The starting design is a nanobody that sits against a DUF5329 domain-containing protein from the Solemya elarraichensis gill symbiont, using all three CDR loops and part of its framework.

Target: MEQVLKKAVNFSALIIVSSASAGLQPAEQEAIDHLLNFVSQTDCKINRNGSYHDGPEAVAHIQKKYDYFKDKIGSAEEFIDYSATKSAMSGKYYLVQCGQEEPGTTREWLLDELGNYRSRKN

Starting nanobody: QVQLVESGGGLVQAGGSLRLSCVVSGSISDDYIMGWYRQAPGKQRELVAAISSRGSTYYVDSVKGRFTISKDNAKKTVYLQMNSLKPEDTADYFCNLRVVGRGSDGVWGQGTQVTVSS

Backbone model:
Amino acid sequence: MEQVLKKAVNFSALIIVSSASAGLQPAEQEAIDHLLNFVSQTDCKINRNGSYHDGPEAVAHIQKKYDYFKDKIGSAEEFIDYSATKSAMSGKYYLVQCGQEEPGTTREWLLDELGNYRSRKN
Amino acid sequence: QVQLVESGGGLVQAGGSLRLSCVVSGSISDDYIMGWYRQAPGKQRELVAAISSRGSTYYVDSVKGRFTISKDNAKKTVYLQMNSLKPEDTADYFCNLRVVGRGSDGVWGQGTQVTVSS
């Protein structure tokens, strides 16, 4: 009579991440830097609270929010959500219009670029 | 046709300074973004700094505090003042102009070489 105790593998995979507790993982920081550079180079029109902004102007605002929320941001997705998605004051989503196409949200725009970036890294 | 011509590159020792110029010829829209990019051999071209016609600027982290982008509308010229140069700054430097809302990669210059020796 033998009970096969297929116990859950004792987690012994010691993830030595002691230095990572000080901030973002390097790959996520690289992704965030990519997104900032991507916005800075866009010729799309950014609409924030009904006002048009060019790429460099938009990234300056995003960087201010990034600095303010930095302690809460552990991923590129959280960077997008906290820094580049909507106005905290009005609750309005930021919009982007490229060429003559209908405006979309900056959130969807940046998530798409993040996906493209991560695909090129693979 | 719009054309961009870069100048001001050269050989400089680490810690030195150079000023790059990008002269725009031809007619351009009032709503544009100009940028400086650099490319080291075997590397992809990367952004260094950008300035919009509205005066907003952006710098990548590796050059913040050392480089300054500026423009002179009367001369149709964009400058890159490069201070505290490091060997890592060695590259071909290219100017780019994009028209806001056009949806294109814009116009590129032919580049100017910057070489920083230790």

Numbering runs sequentially along each chain, without an antibody scheme. The binder's framework residues Y37 and L47, with CDR2's Y58, cover the target helix bearing N37, S40 and Q41. CDR1 and CDR2 meet target Y52, D54, P56 and E57, while CDR3's backbone hydrogen-bonds to target D43. All structures and outcomes here are computer predictions, with nothing measured in a lab. Each mutant is built on and compared with the best design so far, the incumbent.

Q: What does S56→T/Y58→R do in CDR2?

A: The mutant ranks far worse. T56 still rests against target P56 and E57. R58 keeps the hydrogen bond to target N37 but stops packing against it, and binder R54 loses its salt bridge to target D54. Arginine may cover the helix less well than a ring, though neither mutation is isolated.

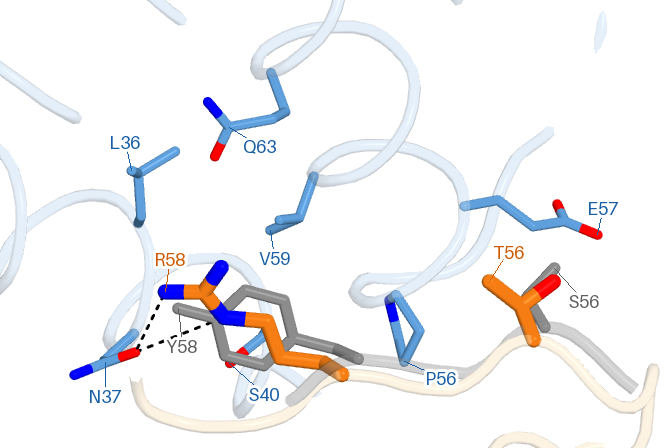
S56→T/Y58→R, with old side chains gray, new ones orange and target residues, including N37, S40 and P56, blue. These views use one predicted model apiece and draw its polar contacts as dashes; the text counts only contacts that most of the models share.

Q: How does R54→Y fare in the same loop?

A: Predicted affinity is far lower, and no reliable pose emerges. R54 forms salt bridges with target D54 and E57 and leans on target Y52. Neutral tyrosine probably cannot replace a positive charge at this acidic patch.

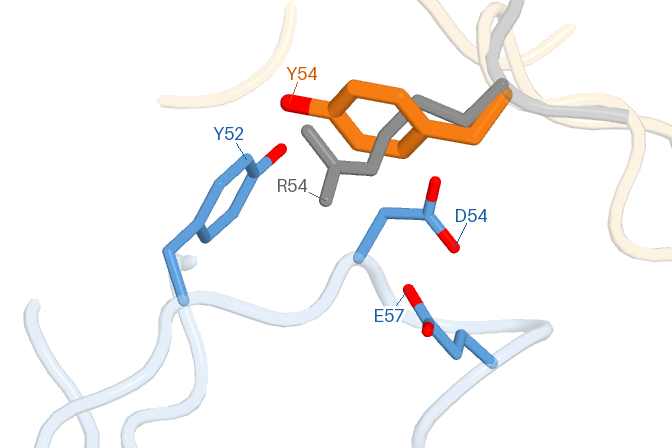
R54→Y overlaid on the earlier pose, beside target Y52, D54 and E57.

Q: What about R102→H/S104→Y in CDR3?

A: The modelled interaction gets weaker. The backbone hydrogen bond to target D43 shifts from binder position 102 to 104, and binder D31 comes near the likewise negative target D54. That repulsion may contribute.

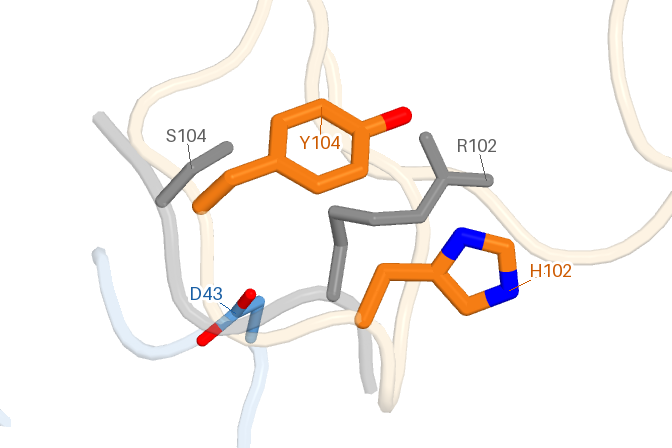
R102→H/S104→Y beside target D43.

Q: What follows from I33→G/G101→A, in CDR1 and CDR3?

A: It ranks far worse, with no dependable pose. Glycine removes the side chain lying against target P56, while alanine adds a methyl where the binder's backbone pairs with that of target D43. Either could be responsible.

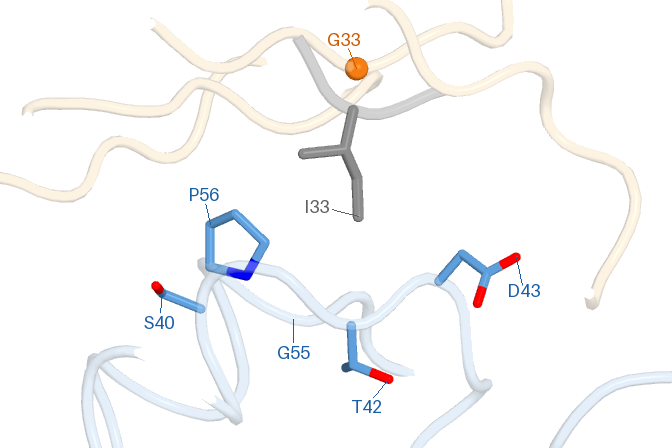
I33→G overlaid on the earlier pose, near target S40 and P56.

Q: And Y58→Q/G101→Q?

A: The modelled interaction is much weaker, and the binder's placement becomes uncertain. The ring covering target N37, S40 and V59 is gone, as is a glycine whose flexibility may help CDR3 reach target D43.

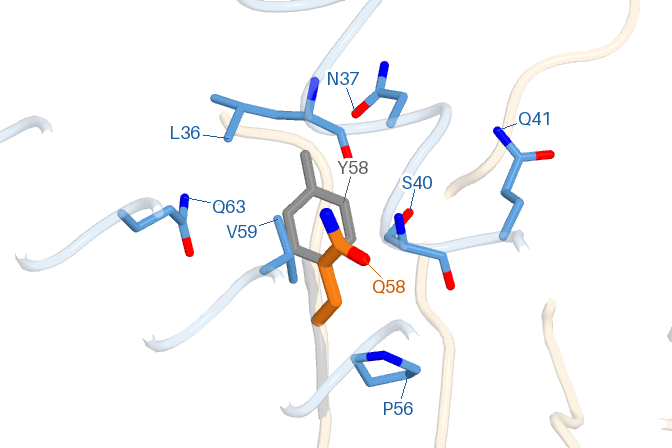
Y58→Q overlaid on the earlier pose, near target N37, S40 and V59.

Q: What does G103→R/S104→G do in CDR3?

A: Predicted affinity is higher, and this mutant becomes the incumbent. Where G103 offered a backbone hydrogen bond to target D43, R103 lies against target C98 and forms a salt bridge with target E101. G104 now bonds to D43. These gains apparently outweigh losing binder R102's bond to D43 and binder R54's bridge to target D54.

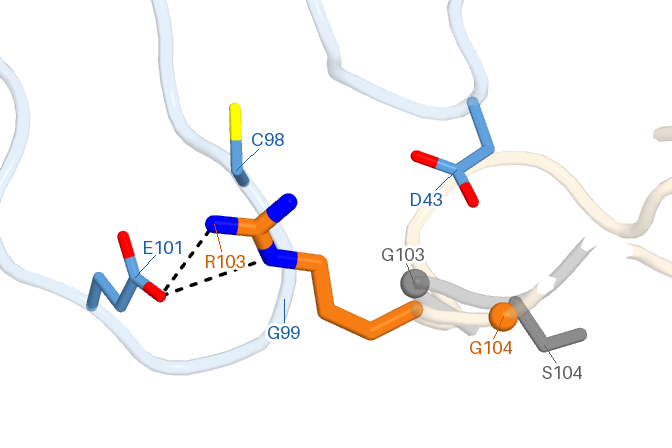
G103→R/S104→G with target D43, C98 and E101.

Q: How does V100→P/R103→S compare?

A: It ranks far worse, and the model cannot settle on a pose. Serine cannot supply the salt bridge to target E101. Binder V100 only grazes the target around K45 in this incumbent, but proline could restrict the loop's shape.

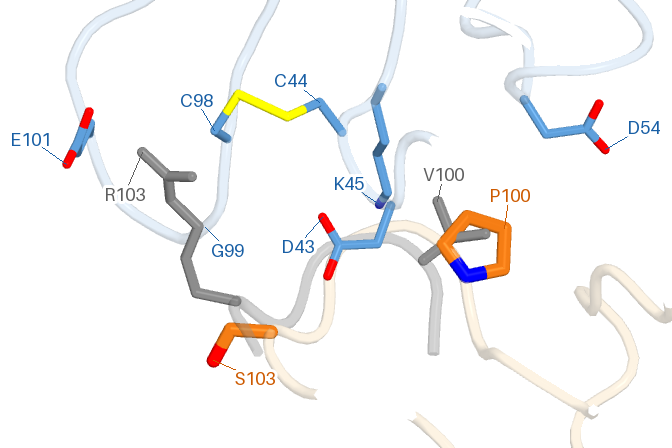
V100→P/R103→S with target K45, C98 and E101.

Q: What about R103→H alone?

A: Predicted affinity is lower. Histidine still touches target C98, but the bridge to target E101 disappears, along with binder G104's bond to target D43. This suggests that arginine's reach and charge matter beyond simple packing.

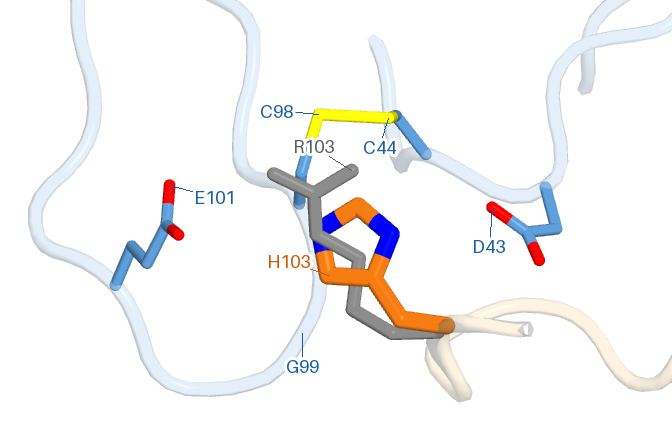
R103→H with target D43, C98 and E101.

Q: What happens with R54→P/Y58→L in CDR2?

A: The modelled interaction gets much weaker, leaving no trustworthy pose. Proline cannot reproduce R54's salt bridge to target E57 or its hydrogen bond to target Y52's backbone. Leucine, meanwhile, has no hydroxyl to offer target N37.

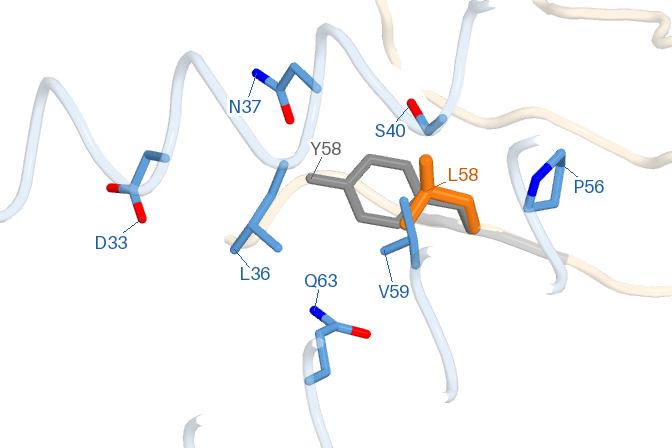
Y58→L overlaid on the earlier pose, near target L36, N37 and V59.

Q: Where does V100→R/R103→L rank?

A: Far below the incumbent, with its placement unresolved. Leucine removes the charge paired with target E101, and the new arginine may be repelled by target K45. The two effects cannot be separated here.

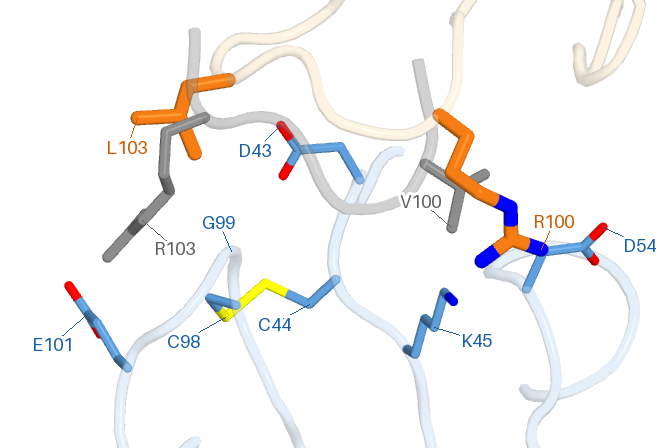
V100→R/R103→L with target K45, C98 and E101.

Q: What does A50→Y do in CDR2?

A: Predicted affinity falls sharply, and no convincing pose remains. The small alanine just brushes target S40 and P56, so a tyrosine ring probably needs more room than this spot provides.

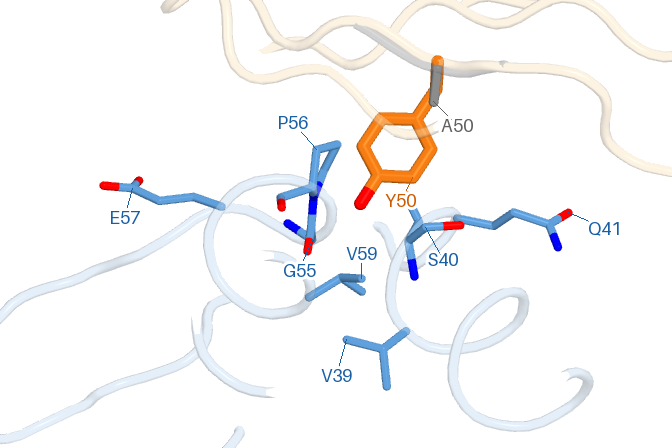
A50→Y overlaid on the earlier pose, near target S40 and P56.

Q: And A50→T?

A: This ranks better and is carried forward. T50 hydrogen-bonds to the backbone of target S40, which alanine's side chain cannot do. Binder I33 also gains contact with target D54, although binder G104 loses its bond to target D43. A small polar group seems to fit where a ring does not.

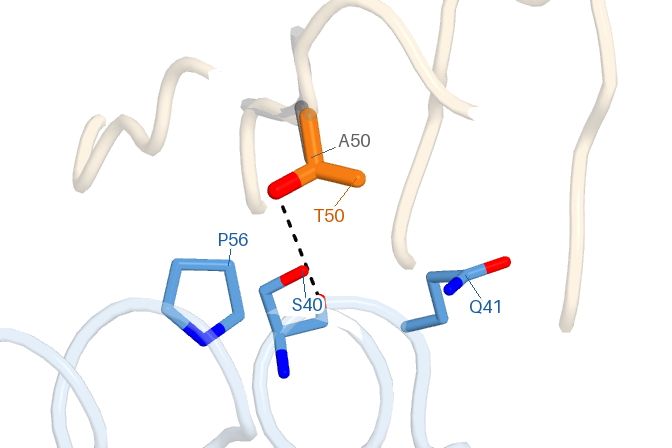
A50→T with target S40, Q41 and P56.

Q: How does Y58→F/R98→Y fare, in CDR2 and CDR3?

A: The modelled interaction is far weaker, with no clear pose. Phenylalanine keeps the ring but lacks the hydroxyl for bonding to target N37, and R98→Y replaces a hydrogen-bond partner of target Q41's backbone. Either loss might explain the result.

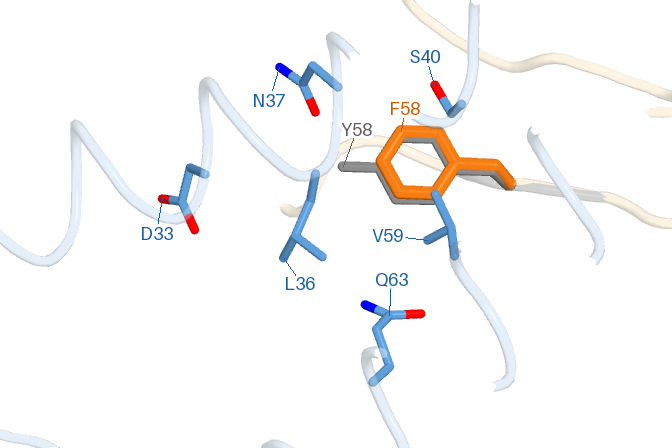
Y58→F overlaid on the earlier pose, near target N37, S40 and V59.

Q: What comes of S56→R/R103→V?

A: The mutant ranks far worse and cannot be placed reliably. Arginine may crowd the spot where the small serine meets target P56 and E57, while valine has no charge to pair with target E101.

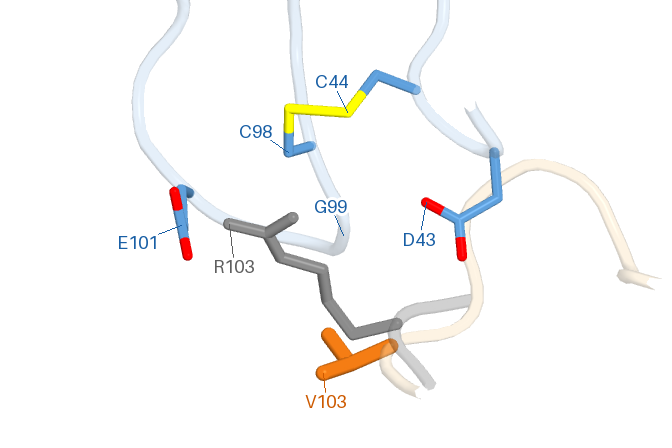
R103→V overlaid on the earlier pose, near target C98 and E101.

Q: What about S52→K/R98→H?

A: Predicted affinity is much lower, and the pose is in doubt. Binder S52 hydrogen-bonds to target D54 and tucks against target P56, where lysine may be too long despite its complementary charge. Histidine may also fall short of target Q41's backbone.

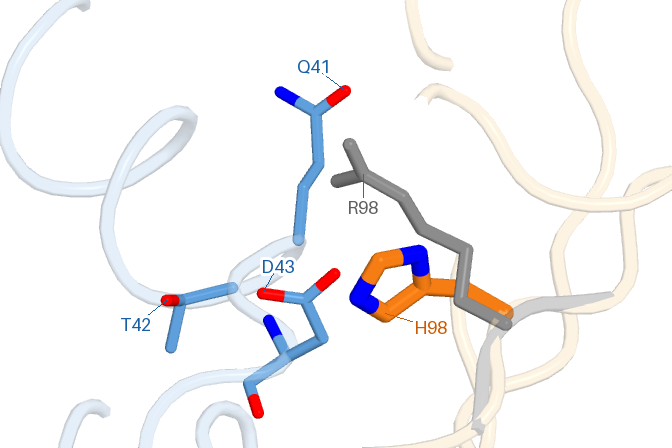
R98→H overlaid on the earlier pose, near target Q41, T42 and D43.

Q: What does I33→V/G106→D do, in CDR1 and CDR3?

A: The modelled interaction gets stronger, and both mutations join the incumbent. V33 stays against target P56 but gives up isoleucine's contact with target D54. Binder position 106 has no lasting target contact before or after, so the contacts do not explain the gain.

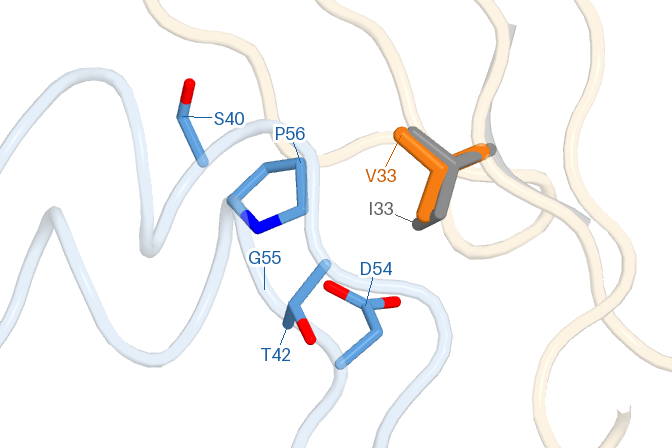
I33→V with target D54, G55 and P56.

Q: How does V100→F compare?

A: It ranks worse. In this incumbent, valine rests on target K45 and Y52, whereas phenylalanine meets target C44, K45, Q97 and G99. Binder D31 trades its hydrogen bond to target Y52 for a salt bridge with K45. Binder R54 loses its contact with Y52 and its bridge to target D54, which the incumbent had regained. Leaving Y52 may cost more than the new packing returns.

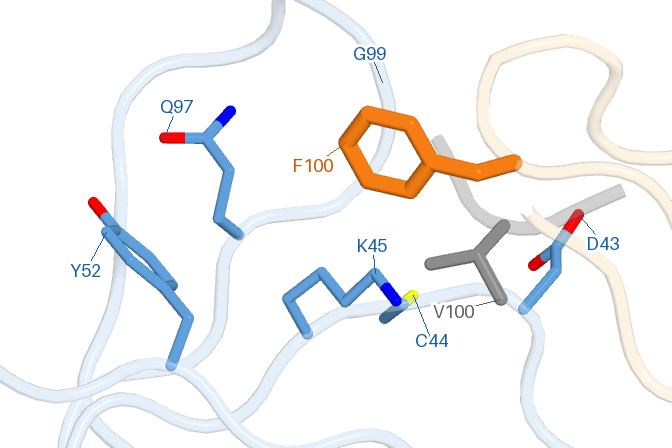
V100→F with target C44, K45, Y52 and Q97.

Q: What happens with T50→A/R103→T?

A: Predicted affinity is far lower. Alanine gives up the hydrogen bond to target S40, and T103 touches target D43 and C98 without bridging to E101. Binder L47's packing against target N37 and binder R54's bridge to target D54 also go. The earlier single mutations suggest that both changes contribute.

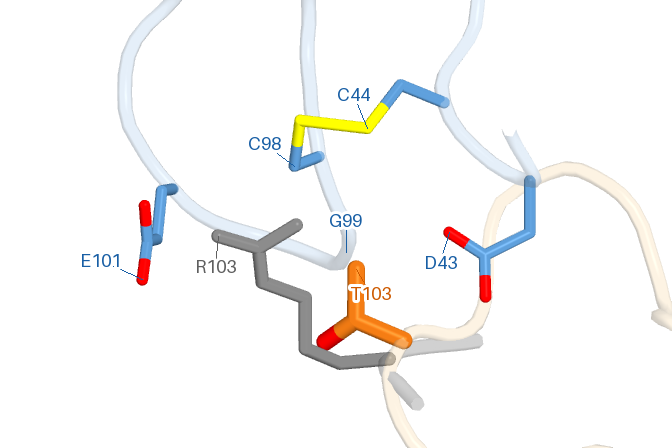
R103→T with target D43, C98 and E101.

Q: And V100→P by itself?

A: The modelled interaction gets weaker. Proline keeps contact with target K45 but not Y52. Binder T50's bond to target S40 and binder S52's packing against target D54 are lost too, despite added packing by binder V33 and R98. As with phenylalanine, losing target Y52 is a plausible cause.

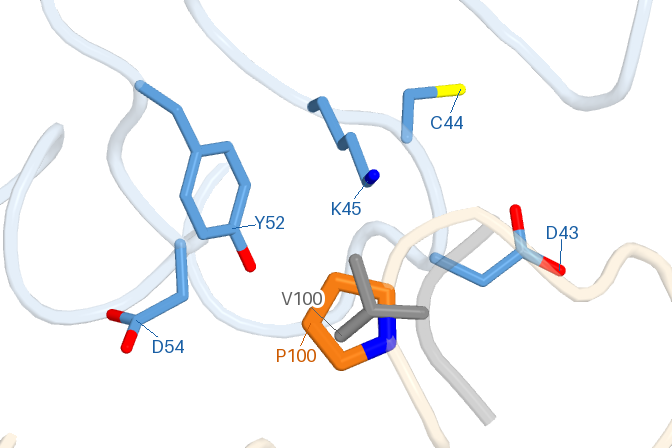
V100→P with target K45, Y52 and D54.

The best design overall carries I33→V/A50→T/G103→R/S104→G/G106→D. It ranks far better than the start, and its interface is predicted with confidence.

Final nanobody: QVQLVESGGGLVQAGGSLRLSCVVSGSISDDYVMGWYRQAPGKQRELVATISSRGSTYYVDSVKGRFTISKDNAKKTVYLQMNSLKPEDTADYFCNLRVVGRRGDDVWGQGTQVTVSS

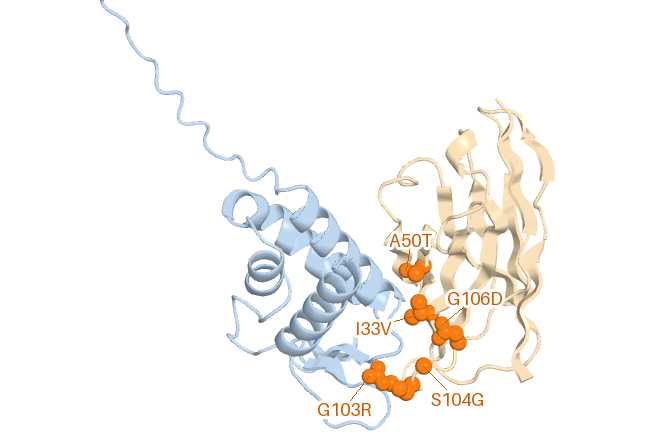
The final complex, target pale blue and binder pale orange, with side chains that differ from the start as orange spheres.

Against this target, the predictions favor long, positive side chains facing the acidic patches: binder R54 at target D54 and E57, and binder R103 at target E101. Along the target helix, they favor a small hydrogen-bonding threonine at binder position 50. They also support keeping binder Y58 and R98, though these are only ever changed alongside other residues. Framework Y37 and L47 cover the same helix but go untested.

Elsewhere, compact binder residues appear to suit the surface: V33, S52 and S56 around target P56, V100 against target K45 and Y52, and glycines 101 and 104, whose backbones bond to target D43. The predictions argue against replacing R54 or R103, putting a bulky ring at position 50, or exchanging V100 for phenylalanine or proline.